Q: The target is a DUF3194 domain-containing protein: MSTSDSTDEQADEPTDEEVVQTAAEAAEGLIFSRYKQSDVRDMDVTVSFEDGVLEVDVYLNAPEQDDGADPDEVADEAARTAREAVDDLFGE

The starting nanobody, numbered sequentially along its chain, is: EVQLVESGGGLVQPGGSLRLSCAASGFLFRYVVMSWVRQAPGKGLEWVATISADGKFTDYVDSVQGRFTISRDNAKKSLYLQMNSLRAEDTAVYYCARFLRSLGGSDDYTLKRGQGTLVTVSS

Computed backbone of the complex, before any changes:
Amino acid sequence: MSTSDSTDEQADEPTDEEVVQTAAEAAEGLIFSRYKQSDVRDMDVTVSFEDGVLEVDVYLNAPEQDDGADPDEVADEAARTAREAVDDLFGE
Amino acid sequence: EVQLVESGGGLVQPGGSLRLSCAASGFLFRYVVMSWVRQAPGKGLEWVATISADGKFTDYVDSVQGRFTISRDNAKKSLYLQMNSLRAEDTAVYYCARFLRSLGGSDDYTLKRGQGTLVTVSS
């Protein structure tokens, strides 16, 4: 929670749309670092950013891979990656 | 603001080589899958190559496989296309591209690209 004075400084902050796009692209970028697009049977990335709260939900239906990749673990990693990207967008 | 700026195009003889560059800004390049697409005169857009965000996976259209190499430098926010053994049919405007997925639960993608760089392969 921030207590900083926020007057007059909005020109430098990401818009809600930029936050949502950043999160969604990062989640997708992680998924396609693990799977070819043709191997993903179904995927849904849901992002909301309301009142400064980011919610990321990743659904992934893809085959398990021989090297131990688990679609549920990749989906969790994608959601974490999305949150990291939003942190980076804000300069954290 | 988001910008993609392609460069490195030019006139080259068949069998020659060119290296295209794309400078990206206004988004977190290292998280984003990037592609090259091209448009030959009088034709539609053709996908050429894609590279994963971390650079580990690449894929190419059959007609350029073995001749073109896509690469990226995330520290420099740059995407590259090394084109070897160029042919007349490679003549096109080449675009650095990212595909943005619709956030409404749709499978639709919006193509975002720069203004392009012209490659002409001619004797």

A: All structures and binding outcomes here are computed predictions, not measurements.

Q: How does the nanobody fare with R30H/R101P?

A: It ranks about the same. In CDR1, H30 loses arginine's salt bridge to target D88, and binder L28 also leaves that aspartate. In CDR3, P101 rests against target E28, which R101 only grazes. Gain and loss may offset each other. The starting design stays.

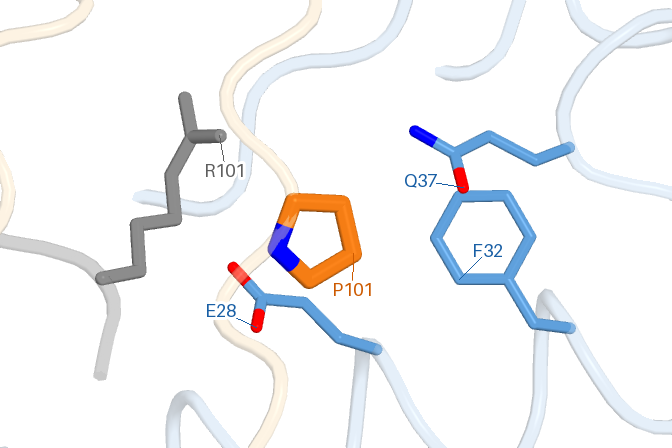
R101P near target E28, F32 and Q37, with the old binder overlaid on the new pose, the old side chain gray, the new orange and target residues blue. Each close-up shows one of several predicted models, with close polar atoms joined by dashes; the text counts only contacts that most of the models share.

Q: What about Y31R/S52D?

A: This candidate ranks far lower, with no reliable placement on the target. Binder Y31 lies against the target's helical A26, T81 and A85 and hydrogen-bonds to its D88, while S52 in CDR2 only brushes target F32. Both replacements add charge, and either could be responsible.

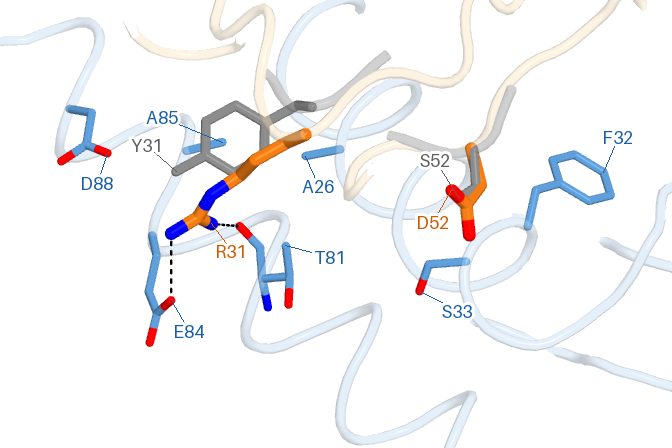
Y31R/S52D with target A26, F32, S33, T81, A85 and D88.

Q: And R30E/R98Y?

A: The model finds it less likely to bind. E30 puts a negative charge beside target D88, replacing attraction with probable repulsion. In CDR3, Y98 hardly reaches target E25, arginine's salt-bridge partner, and binder V32 loses that glutamate too. A new hydrogen bond from binder D54 to target S33 apparently cannot compensate.

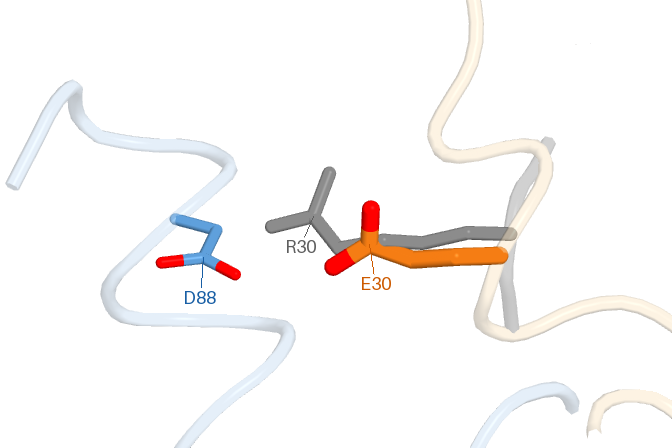
R30E beside target D88.

Q: What happens with D54T/F99K?

A: It ranks far lower, and the model cannot settle on a complex. Beforehand, D54 in CDR2 leans on target S33, while F99 in CDR3 has no consistent target partner. Lysine might disturb the loop's own packing, but the contacts don't explain so large a drop.

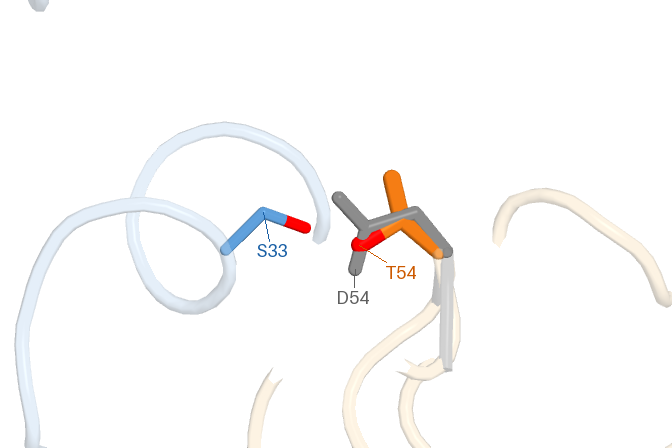
D54T near target S33, with the variant overlaid on the earlier pose.

Q: How does L28H/Y31F do?

A: Binding is far less likely by the model, which finds no dependable pose. L28 in CDR1 ordinarily sits against target A85, D88 and L89. Histidine is more polar, and phenylalanine lacks the hydroxyl of binder Y31, so both replacements may unsettle contact with that helix.

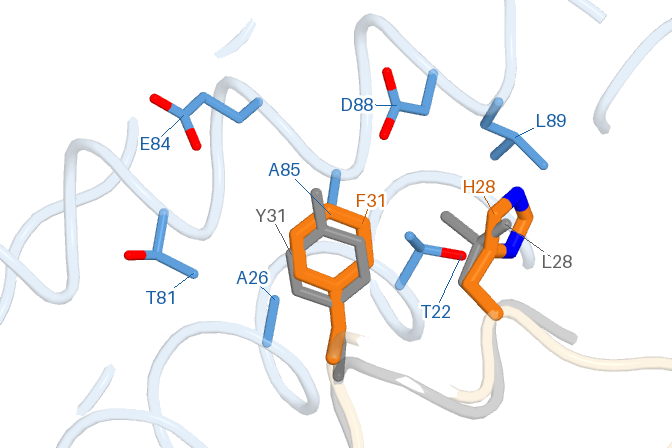
L28H/Y31F with target A26, T81, A85, D88 and L89.

Q: What about Y31W/L100I?

A: This pair ranks far lower, leaving the complex uncertain. Tryptophan may be too bulky for the tyrosine's site. In CDR3, isoleucine changes the branching of L100, which lies against target Q21 and E25. Their effects cannot be separated.

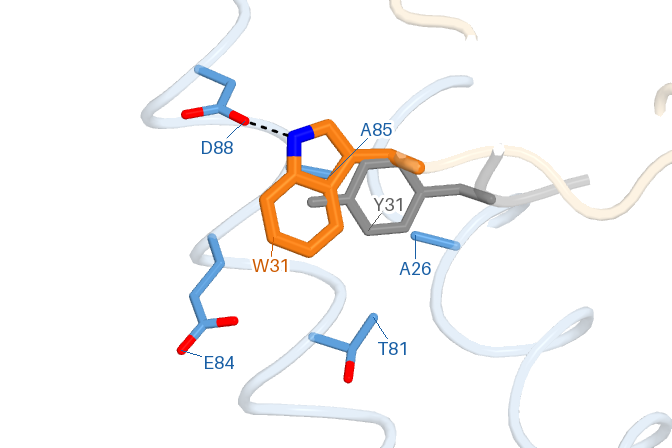
Y31W among target A26, T81, E84, A85 and D88.

Q: And Y31F/L100F?

A: It ranks lower, and the pose shifts. F31 keeps target A26, T81 and A85 and adds E84, but loses the hydrogen bond to D88. F100 retains target E25 but not Q21. Elsewhere, binder L103 leaves target V20, and binder Y109 loses its hydrogen bond to target E28.

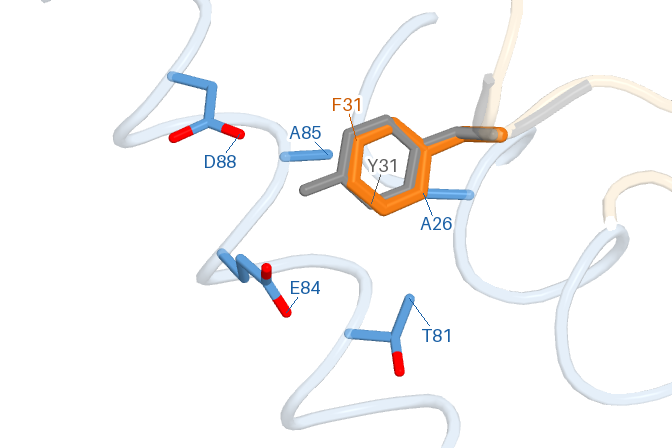
Y31F among target A26, T81, E84, A85 and D88.

Q: What does V33T/D107H do?

A: It ranks higher and becomes the best design so far. T33 in CDR1 skims target G29 and F32, as valine does. H107 in CDR3 just reaches target D44, where the aspartate has no stable partner. Binder D54 gains a hydrogen bond to target S33. These small differences don't reveal which replacement helps.

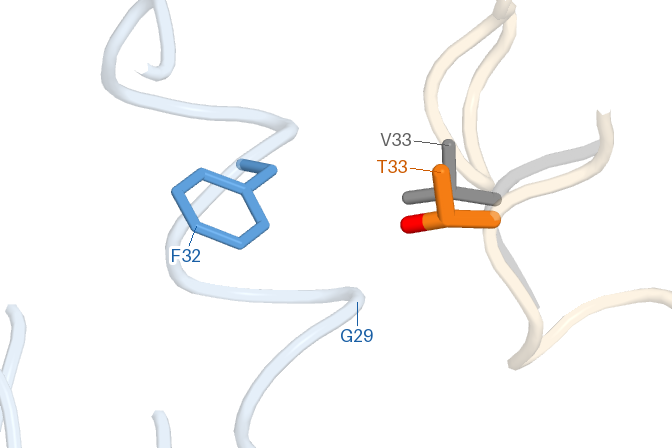
V33T near target G29 and F32.

Q: From there, how does L28K/V32I fare?

A: It ranks far lower, with no trustworthy pose. Lysine brings charge to where leucine meets the target's nonpolar A85 and L89, and isoleucine enlarges a CDR1 side chain already against target E25. Either might spoil the fit.

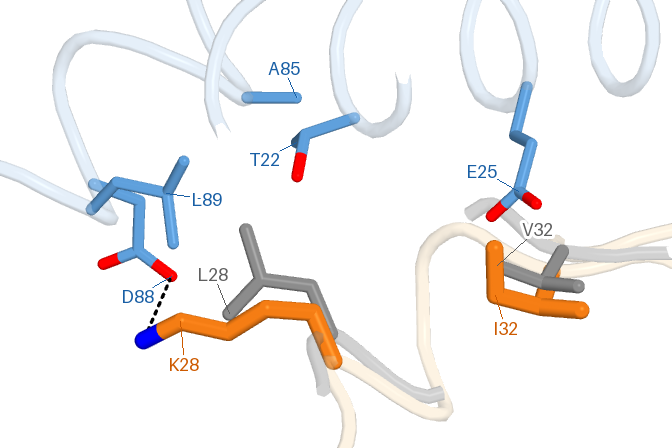
L28K/V32I with target T22, E25, A85, D88 and L89.

Q: What about T33V/S102T?

A: The model rates it less likely to bind. The restored valine grazes target G29 and Q37, where threonine grazes G29 and F32. CDR3 position 102 has no lasting target contact either way, so the contacts offer little explanation.

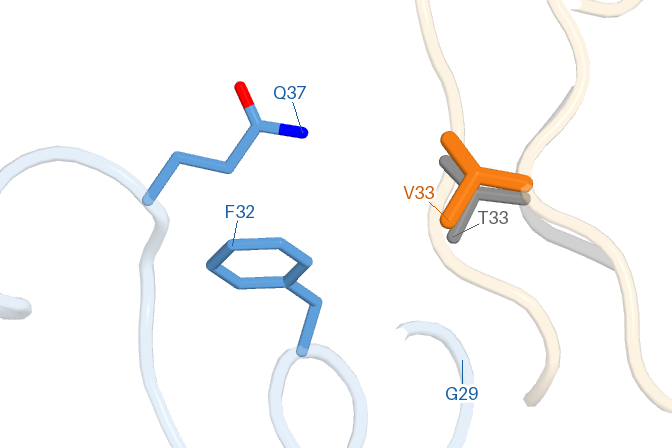
T33V near target G29, F32 and Q37.

Q: And F57I alone?

A: That ranks higher and is carried forward. In CDR2, isoleucine covers the same target stretch as phenylalanine, S33 through K36, where a helix runs into a loop. Binder S52 now meets target S33, while binder D54 loses its packing and hydrogen bond there. The smaller side chain may let CDR2 settle more comfortably.

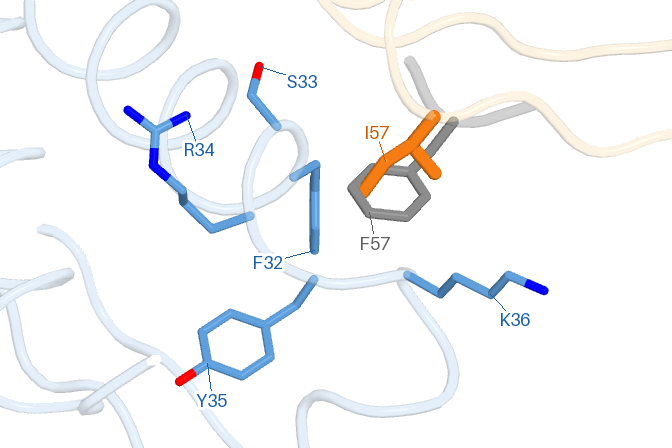
F57I beside target F32, S33, R34, Y35 and K36.

Q: How does S52D/R98M compare?

A: It is far less likely to bind, by the model, and cannot be placed reliably. Aspartate adds charge where serine meets target S33, and neutral methionine cannot reproduce arginine's salt bridge to target E25. Both are plausible costs.

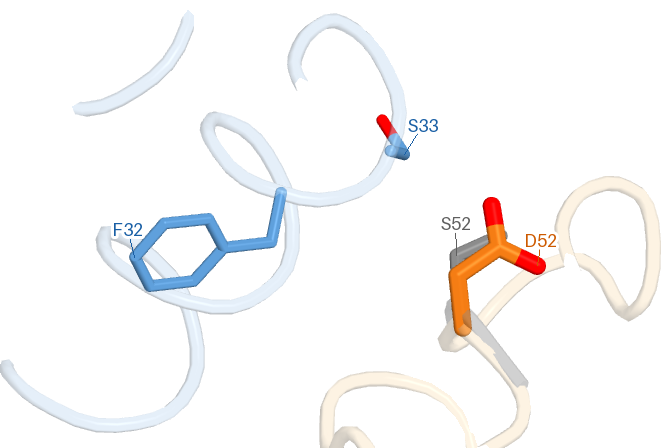
S52D near target F32 and S33.

Q: What does T33V/S102T do with I57 in the binder?

A: Here it ranks far lower. Threonine's faint contacts with target G29, F32 and Q37 become valine's faint contacts with E28, G29 and F32, and binder position 102 still has no regular partner. The pair is disfavored in both backgrounds, for reasons the contacts leave unclear.

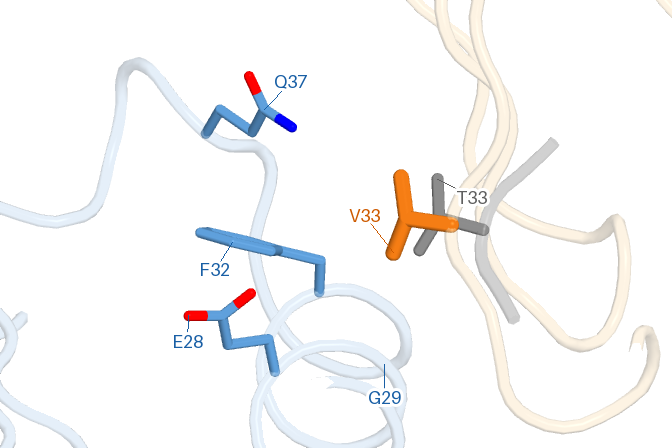
T33V near target E28, G29, F32 and Q37.

Q: And F99Y?

A: The ranking is essentially unchanged, so F99 stays. Either ring only brushes target E25, suggesting that the added hydroxyl has little to do at this interface.

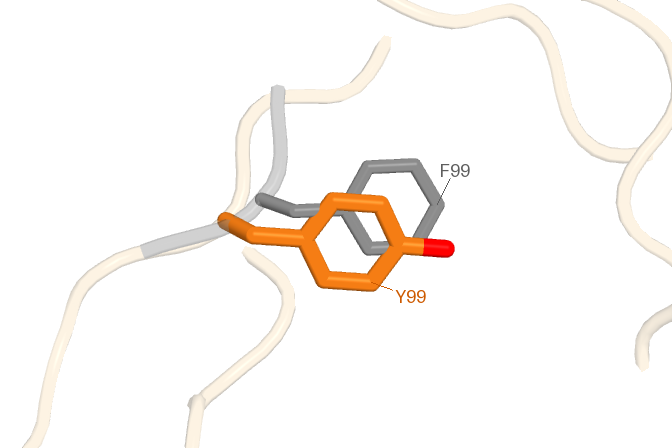
F99Y, with no target residue close enough to draw.

Q: What happens with S52G/A53P?

A: This candidate ranks higher and becomes the best design so far. G52 gives up serine's packing against target S33 and merely grazes F32, while P53 presses on target G29, which alanine scarcely reaches. Binder T33 now packs against target F32, and binder D59 meets target K36 and hydrogen-bonds to S38. Glycine and proline together may reshape CDR2 for a closer approach.

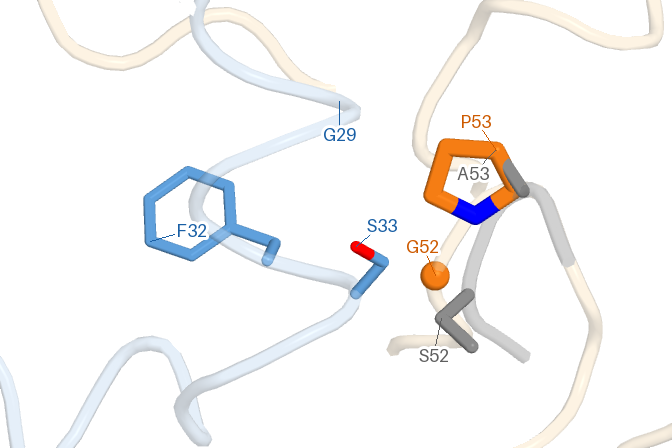
S52G/A53P near target G29, F32 and S33.

Q: How about L28K/S102A?

A: It ranks far lower. K28 keeps leucine's contacts with target D88 and L89 and adds a hydrogen bond to the D88 backbone. However, binder S102 by now hydrogen-bonds to target E28 and rests on V45, and alanine loses all of that. Binder R101 also leaves target F32. The CDR3 losses could explain the drop, though neither replacement is isolated.

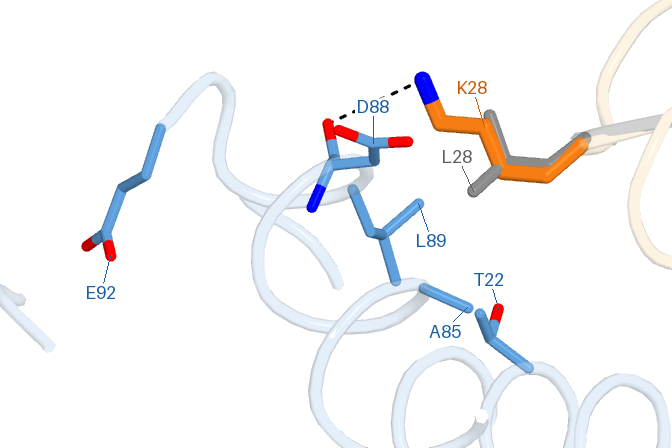
L28K with target T22, A85, D88, L89 and E92.

Q: What about G52D by itself?

A: The model makes binding far less likely. Where glycine only skims target F32, aspartate packs against S33, but binder T33 and F99 both lose their packing on target F32, and binder D59 loses its hydrogen bond to target S38. Added bulk or charge probably disrupts the surrounding fit, consistent with both S52D candidates.

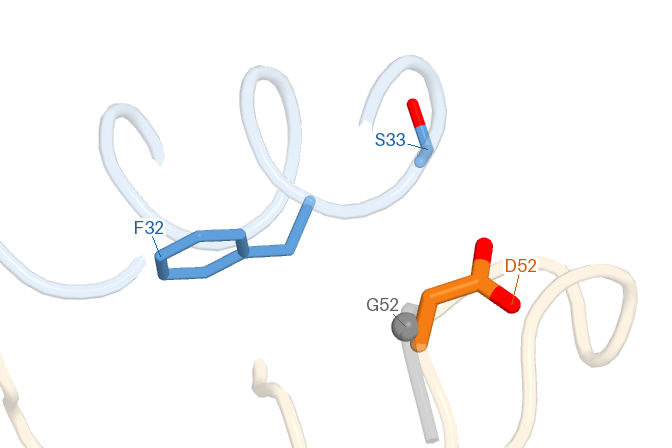
G52D near target F32 and S33.

Q: And Y31H?

A: It ranks lower. Histidine retains target A26 and A85 but loses T81, along with tyrosine's packing and hydrogen bond at D88. Tyrosine seems to offer the reach and shape to span this site, which fits every candidate that replaces it.

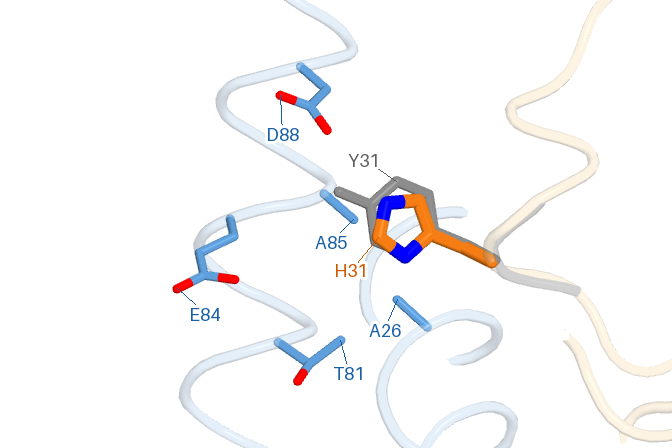
Y31H among target A26, T81, E84, A85 and D88.

Q: Which design is best overall?

A: The one carrying V33T/S52G/A53P/F57I/D107H, which ranks far higher than the start and has a confidently predicted interface: EVQLVESGGGLVQPGGSLRLSCAASGFLFRYVTMSWVRQAPGKGLEWVATIGPDGKITDYVDSVQGRFTISRDNAKKSLYLQMNSLRAEDTAVYYCARFLRSLGGSHDYTLKRGQGTLVTVSS

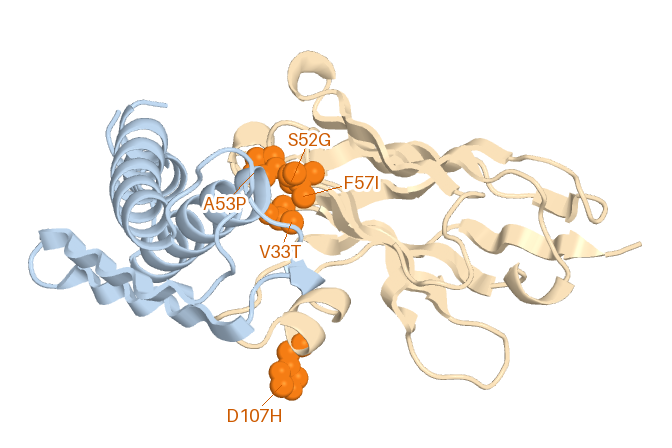
The whole final complex, with the target pale blue, the binder pale orange and side chains that differ from the start as orange spheres.

Q: What does this target want from a binder?

A: The predictions favor positive charges facing two acidic sites: binder R30 with target D88, and binder R98 with target E25, although one candidate loses the first bridge without falling. In CDR1 they also favor leucine at 28 against target D88 and L89, tyrosine at 31 for both packing and hydrogen bonding, and compact V32 and T33 against target E25 and F32, respectively.

In CDR2, they favor the G52 and P53 pair near target G29, isoleucine at 57 along target S33, R34 and K36, and D59 hydrogen-bonding to target S38. In the modelled CDR3, F99 covers target F32 and Q37, L100 covers target A24, E25 and E28, and R101 reaches target F32, V40 and M43. Binder R101 and S102 both hydrogen-bond to target E28.

The predictions argue most clearly against aspartate at binder position 52 and against replacing Y31. Paired replacements also caution against histidine or lysine at 28, an acid at 30, and giving up R98, T33 or S102.